# Designing a minibinder for a MaoC-like domain

A tryptophan stands on a strand at one side of this binding site, next to a phenylalanine. Beyond it lie a largely nonpolar helical face and the edge of a β-sheet. The target is a MaoC-like domain-containing protein from Alphaproteobacteria, and the binder has 83 residues, forming one strand and four helices. Every structure and outcome here is computed, not measured.

Target sequence: MDASAKGRVMKANDVLNSWAFGPIDANAMRVLAEVLNDPNPIHLDASAVRAAGLGERVINQGPANLAYVLNMLEGNGLEIRALEATFTGNVRAGDVVEASGAVTSVEGDHAQCKFSLTLDDGVKAIIGAAVCAPTPDGAP

Starting binder: GGYKVKLTDEELKKIRKEAKEESEDGDDDVKKFTEKIEKEIEKLAKEDDDDNKNAVKQLKQMFEALKSPAFKILFHFLRRLIK

Structure prediction before any mutation:
Amino acid sequence: MDASAKGRVMKANDVLNSWAFGPIDANAMRVLAEVLNDPNPIHLDASAVRAAGLGERVINQGPANLAYVLNMLEGNGLEIRALEATFTGNVRAGDVVEASGAVTSVEGDHAQCKFSLTLDDGVKAIIGAAVCAPTPDGAP
Amino acid sequence: GGYKVKLTDEELKKIRKEAKEESEDGDDDVKKFTEKIEKEIEKLAKEDDDDNKNAVKQLKQMFEALKSPAFKILFHFLRRLIK
Repeated sequence: MDASAKGRVMKANDVLNSWAFGPIDANAMRVLAEVLNDPNPIHLDASAVRAAGLGERVINQGPANLAYVLNMLEGNGLEIRALEATFTGNVRAGDVVEASGAVTSVEGDHAQCKFSLTLDDGVKAIIGAAVCAPTPDGAP
Repeated sequence: GGYKVKLTDEELKKIRKEAKEESEDGDDDVKKFTEKIEKEIEKLAKEDDDDNKNAVKQLKQMFEALKSPAFKILFHFLRRLIK
């Protein structure tokens, strides 16, 4: 899909299409930990989470949480040019999350966007902003 | 307590350039990373197991983001930055 040719015109206050994910599957987390070469047991072992004082359920990998936000942006035909994200809470096995965002201002072909990753209970796991541009012409 | 990730346009351009050069000139960690994800998804999909069905579904959803060249590169470098 050619986002430029489809005429995705970004305007201040445009609400981006959201992207939902979950309930987070612990087997998928195990596979991702292997792929990321991330040995931290809090992603795999509920006993390690409890021993660390971090709650009762295994904690999703930070790169995965950010990936949900990037899925949302890409699904809106946007490519990031700058990003700032603050990880404000944990996502755990069993959680459902929603990445959402809005355009805050437009400068030429670039949109400044705010975004968040939010759990079903309203807690934010990520907050942030990005500078985005439409996917280039001729991209597949 | 949270932590912050900040990536600038300059850094993203550098990451894309380094990954492209690495891919073209030798042992390609980004390619290996991508192939490993695809291989694990395929392996789980072939194991006709109800527990695996949901994991495969979720990995495919997440992998859609990883199909973008920029995102594969970003994921590769985020692995190095986030403990």

Each candidate carries one or two swaps in the binder and is compared with the template, the best design so far.

## The binder's loops

Problem: What does K67D do in the loop between binder helices 3 and 4?

Solution: It is predicted to stabilize the complex, and the candidate becomes the template. Neither side chain holds a lasting contact with the target, although binder E40 now meets target V35. The charge reversal may act indirectly, perhaps through the loop's shape.

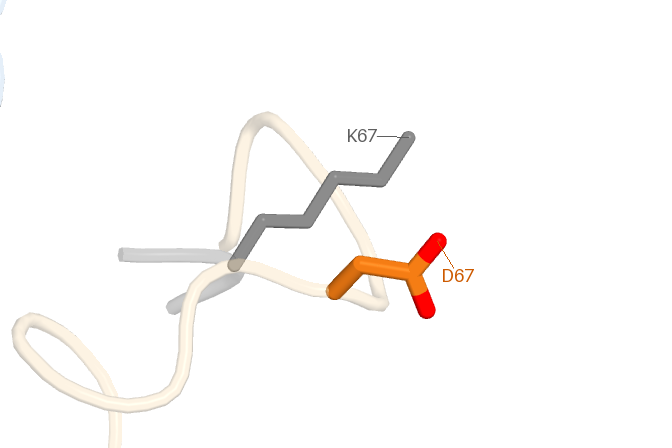
K67D is shown with the old binder laid onto the new pose and no target residue near enough to draw; close-ups colour the old side chain gray, the new one orange and target residues blue. In every panel, a dashed line is a polar contact in that particular model; the text goes by what most predictions agree on, which may be fewer bonds.

Problem: How does K83N, at the binder's C-terminus, fare?

Solution: The modelled interaction gets weaker. Neither residue engages the target consistently in this comparison. Binder E40 leaves target V35, and binder M62 loses a backbone hydrogen bond to target N71, but the link to the swap is unclear.

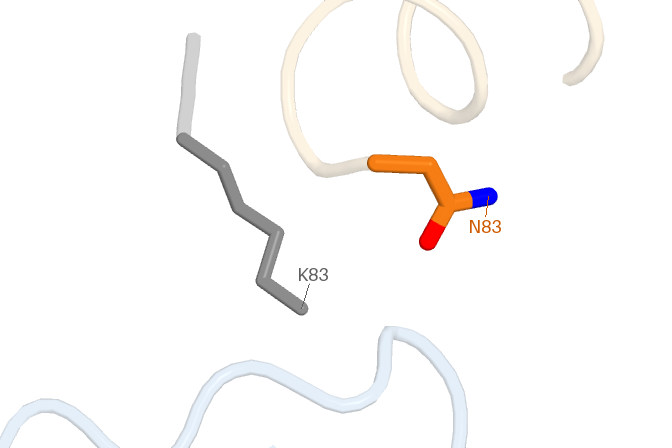
K83N is shown with the old binder laid onto the new pose and no target residue near enough to draw.

## The sheet edge and the helical face

Problem: What follows from L7I/D9E, in the binder's strand and helix 1?

Solution: The modelled interaction gets stronger, and both swaps enter the template. I7 keeps leucine's backbone pairing with target L83. D9 had a backbone hydrogen bond with target R81, whereas the longer E9 lies against R81 and hydrogen-bonds to target H110. That reach may help, but neither swap can be credited alone.

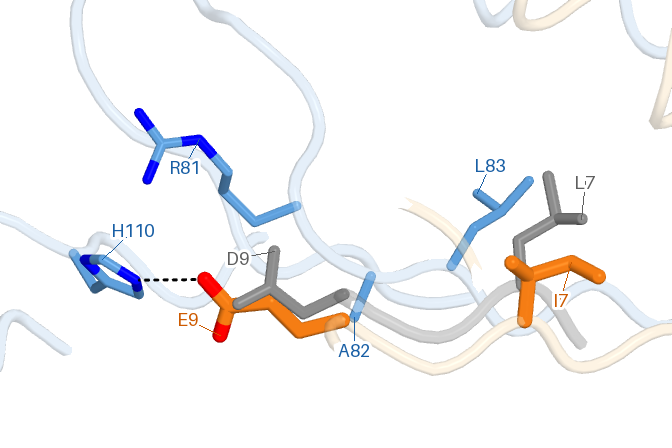
L7I/D9E is shown with target R81, A82, L83 and H110.

Problem: What happens with M62P in binder helix 3?

Solution: It is predicted to destabilize the complex severely. Methionine nestles among target F21, L32, A64, A67 and Y68 and makes a backbone hydrogen bond to N71. Proline retains only Y68. It is probably too short for this hollow and may also distort the helix.

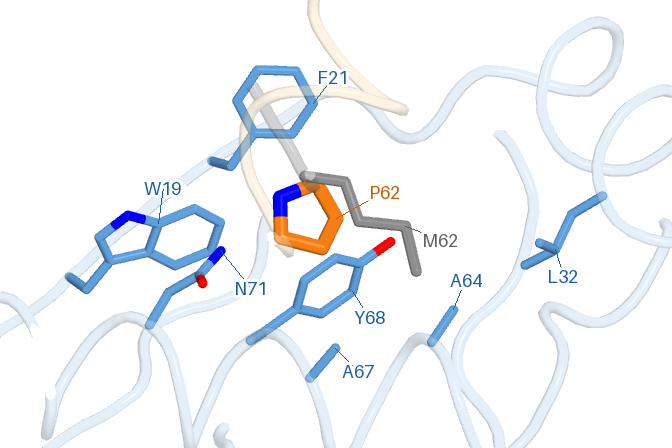
M62P is shown with target W19, F21, L32, A64, A67, Y68 and N71.

Problem: What about E9M/F75Y, in binder helices 1 and 4?

Solution: The modelled interaction gets much weaker. M9 gives up the hydrogen bond to target H110 and only grazes R81. F75 rested against target L36, P63 and A67, while Y75 finds no lasting partner, perhaps because its hydroxyl suits that nonpolar surface poorly. Either swap could be responsible.

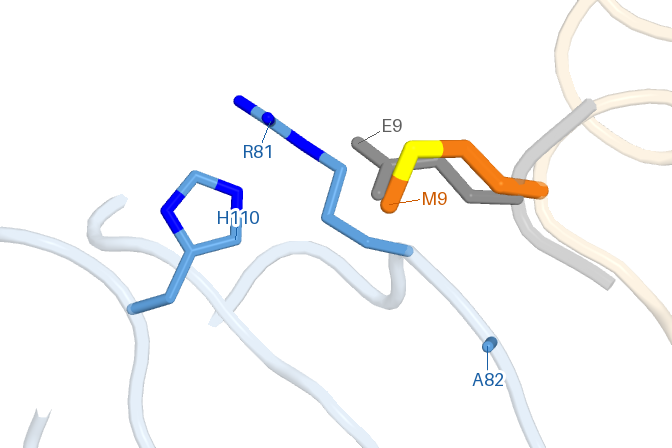
E9M is shown with target R81, A82 and H110.

Problem: How does D51E/A55S, in binder helix 3, compare?

Solution: The pair is predicted to destabilize the complex. Position 51 loses its faint touch on target N27. S55 keeps alanine's contact with target N27 and A28 and adds hydrogen bonds to D25 and N27, while binder N54 loses its bond to D25. Polar groups pay to shed water, so new hydrogen bonds need not bring a net gain.

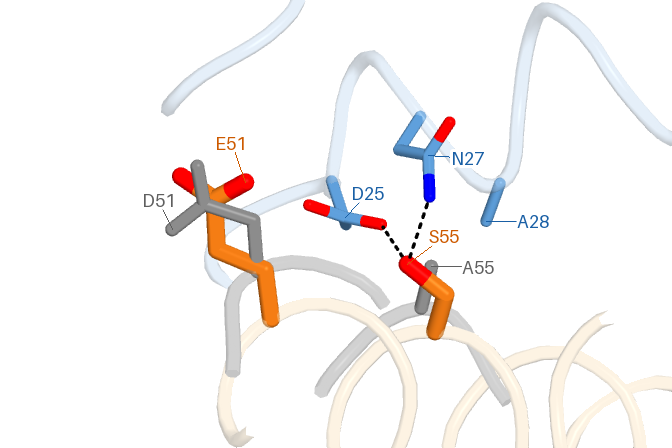
D51E/A55S is shown with target D25, N27 and A28.

## Around helix 3

Problem: What does Q61K do in binder helix 3?

Solution: This swap is predicted to stabilize the complex and joins the template. Like glutamine, lysine lies against target W19 and F21 and hydrogen-bonds to the backbone of A20. Binder E64 now also rests against W19. Lysine's long carbon chain and positive tip plausibly suit the aromatic rings.

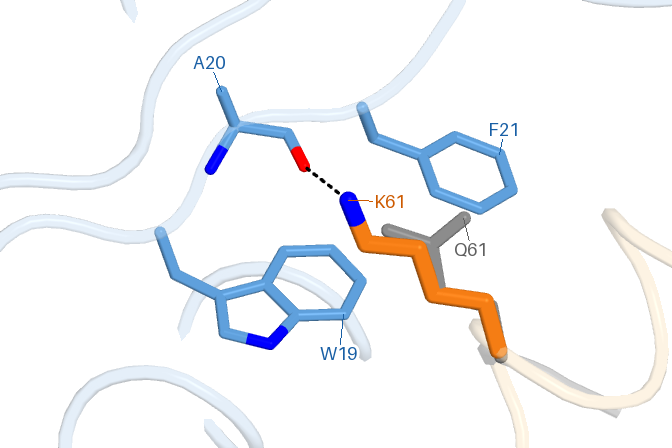
Q61K is shown with target W19, A20 and F21.

Problem: What comes of L66K, in the loop after binder helix 3?

Solution: The modelled interaction gets far weaker. Neither residue has a stable target partner, yet binder E9 loses its bond to target H110 and binder E64 leaves target W19. Leucine may support the binder's own fold, though the contacts cannot establish this.

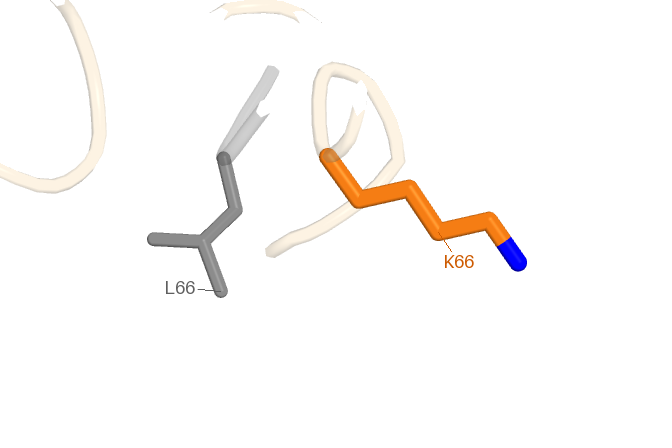
L66K is shown with no target residue near enough to draw.

Problem: How does R16I/A55G, in binder helices 1 and 3, turn out?

Solution: Predicted stability of the complex falls. R16 formed a salt bridge with target E79 and a hydrogen bond to the backbone of I80, and isoleucine can supply neither. Glycine lacks the methyl group that met target N27 and A28. Both losses could matter.

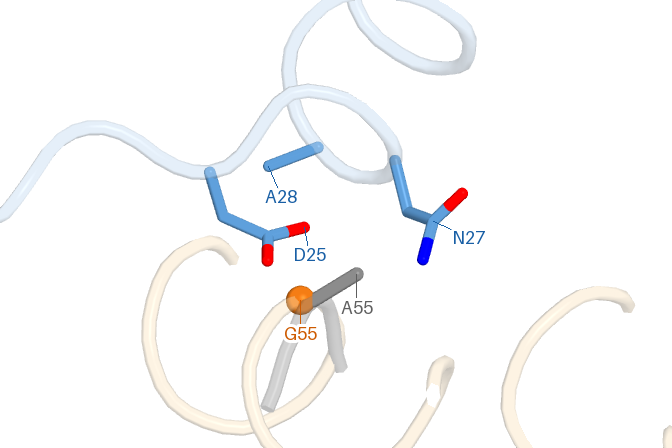
A55G is shown with target D25, N27 and A28.

## The paired strands and the tryptophan's surroundings

Problem: What is the effect of V5N in the binder's strand?

Solution: It is predicted to destabilize the complex greatly. The backbone pairing with target A85 survives, but more distant hydrogen bonds to target H110 and W19 disappear. Asparagine is polar and favors strands less than valine does, which may unsettle the binder's placement.

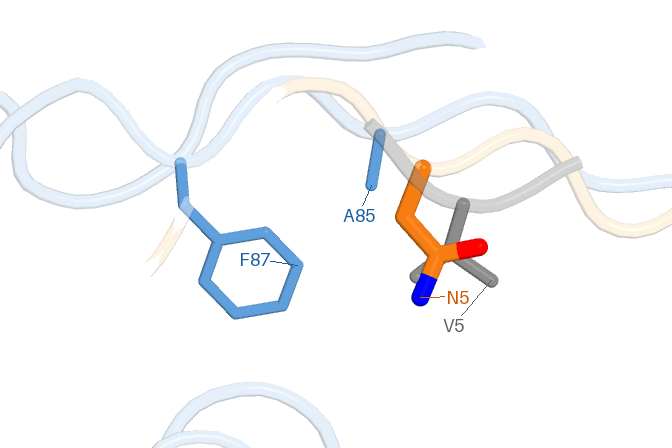
V5N is shown with target A85 and F87.

Problem: And V5I, at the same position?

Solution: The modelled interaction is essentially unchanged, so the template keeps valine. Isoleucine preserves the backbone pairing and adds side-chain contact with target A85 and F87. Both residues are nonpolar and β-branched, which may matter more than size.

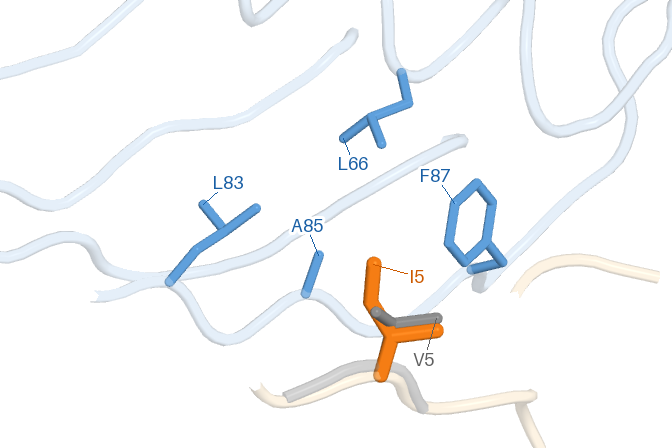
V5I is shown with target L66, L83, A85 and F87.

Problem: What does G2D/K61E do, near the binder's N-terminus and in helix 3?

Solution: The modelled interaction weakens sharply. D2 settles against target T86 and T88, where glycine only brushed the surface. E61 keeps target F21 but loses W19 and the bond to A20. A carboxylate probably suits aromatic faces poorly, although the swaps are not tested separately.

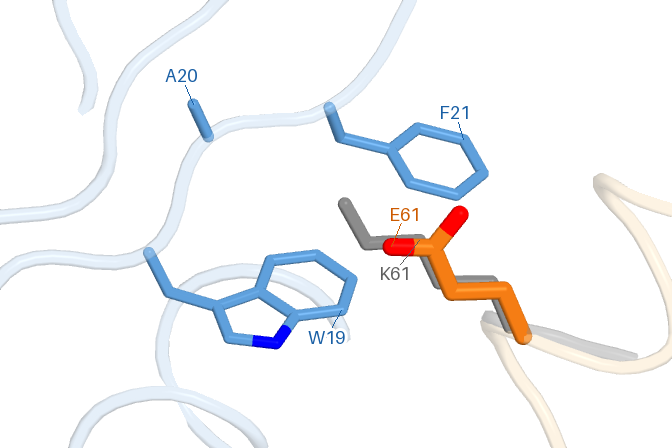
K61E is shown with target W19, A20 and F21.

Problem: What happens with A65G at the end of binder helix 3?

Solution: A large destabilization of the complex is predicted. Alanine sits against target E74, which glycine hardly reaches, and neighbouring binder E64 loses target W19. Glycine's flexibility may loosen the end of the helix.

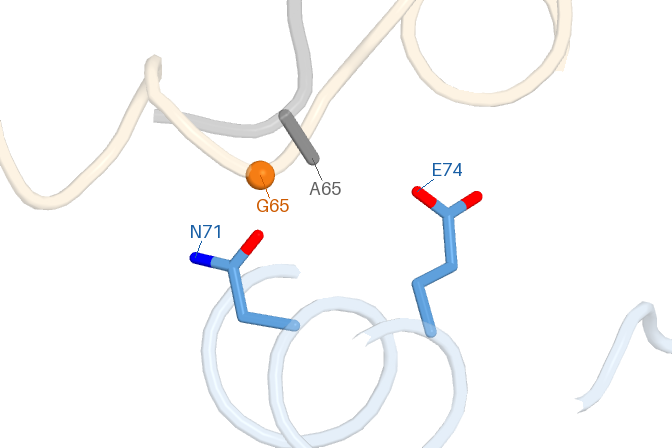
A65G is shown with target N71 and E74.

Problem: How does E9F fare in binder helix 1?

Solution: The modelled interaction gets much weaker. The ring touches target R81, A82 and V131 but cannot replace glutamate's hydrogen bond to H110. With an arginine and a histidine nearby, this spot seems to prefer an acidic partner.

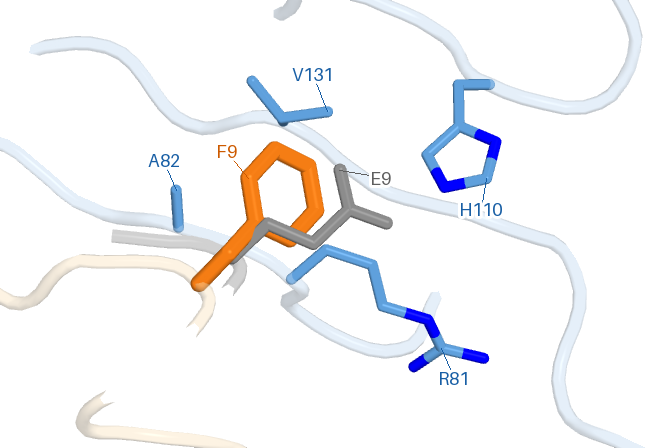
E9F is shown with target R81, A82, H110 and V131.

## Helix 4 and the binder's strand

Problem: What does R79F do in binder helix 4?

Solution: It is predicted to destabilize the complex. Both side chains lie against target L36 and P63, while binder F33 loses target V35. These contacts do not clearly explain the result.

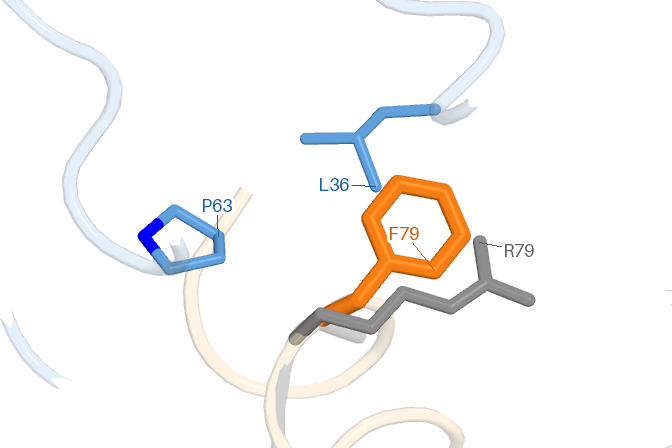
R79F is shown with target L36 and P63.

Problem: What about F75H, a turn earlier in that helix?

Solution: The modelled interaction becomes far weaker. Phenylalanine covers target P63, A67 and L70, whereas histidine makes no persistent contact. Tyrosine also lost contact here, suggesting that this patch favors a wholly nonpolar ring.

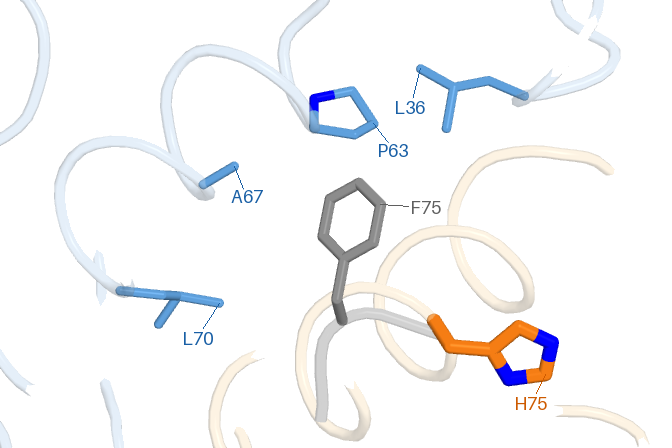
F75H is shown with target L36, P63, A67 and L70.

Problem: How does F33N/L78Q, in binder helices 2 and 4, compare?

Solution: The pair is predicted to destabilize the complex heavily. N33 scarcely reaches target V35, where phenylalanine rested. Q78 trades leucine's contacts with target L66 and L83 for L36. Both swaps put amides against nonpolar surface, a likely cost that cannot be divided between them.

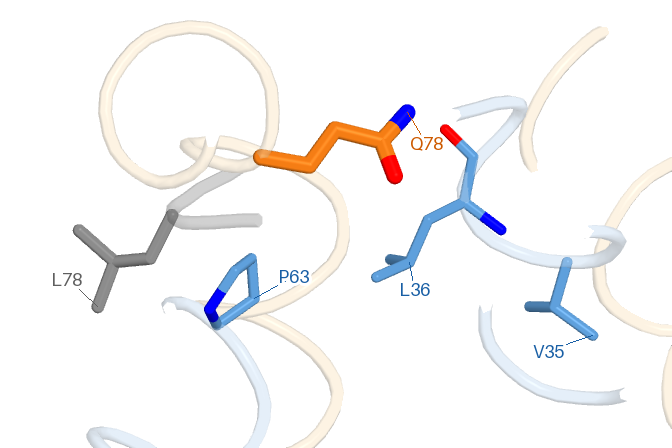
L78Q is shown with target V35, L36 and P63, with the old binder laid onto the new pose.

Problem: What follows from I7W in the binder's strand?

Solution: The modelled interaction gets much weaker. Tryptophan keeps the backbone pairing and side-chain contact with target L83 and also reaches target L66, but bonds to target H110 and W19 vanish elsewhere. Its bulk may push the binder out of position.

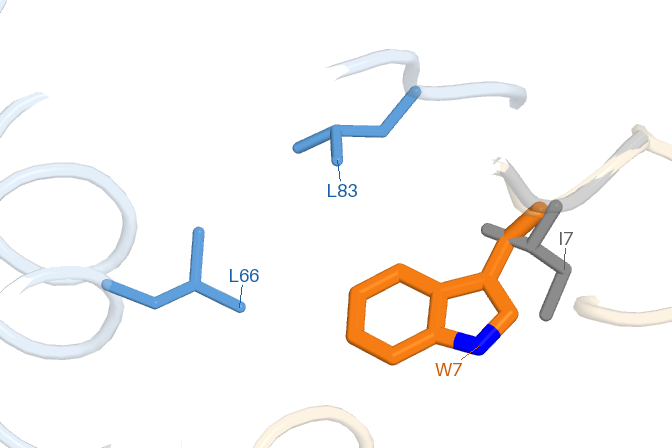
I7W is shown with target L66 and L83.

Problem: And I7K, at the same position?

Solution: Predicted stability stays about level, and the template keeps isoleucine. Lysine loses the side-chain contact with target L83 but maintains the backbone pairing. That pairing apparently matters more than side-chain contact, provided the residue fits.

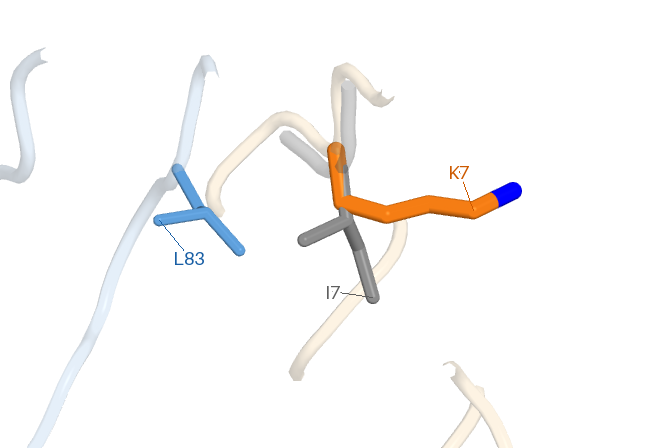
I7K is shown with target L83.

## The complex as a whole

The best design carries L7I/D9E/Q61K/K67D. Its modelled interaction is much stronger than that of the starting binder, and its interface is predicted with confidence.

Final binder: GGYKVKITEEELKKIRKEAKEESEDGDDDVKKFTEKIEKEIEKLAKEDDDDNKNAVKQLKKMFEALDSPAFKILFHFLRRLIK

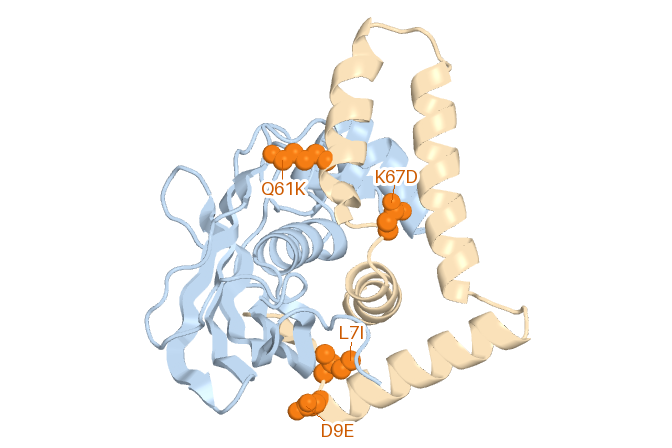
The final complex is shown with the target pale blue, the binder pale orange and side chains that differ from the start as orange spheres.

## What this target wants

Along the sheet edge, the predictions favor backbone pairing of binder positions 3, 5 and 7 with target F87, A85 and L83. Position 5 suits valine or isoleucine, and position 7 accepts isoleucine or lysine. Nearby, the favored design sets E9 against target R81 and H110, and R16 against target E79.

On the helical face, the predictions favor methionine at binder position 62 and phenylalanine at 75, supported by nonpolar F33 and L78. Lysine at 61 suits target W19 and F21. They also favor keeping A65 and R79, as well as L66 and D67 in the binder's loop.

The predictions argue against asparagine at 5, tryptophan at 7, phenylalanine at 9, proline at 62, glycine at 65 and polar rings at 75. Added contacts alone are no guarantee of stronger predicted binding.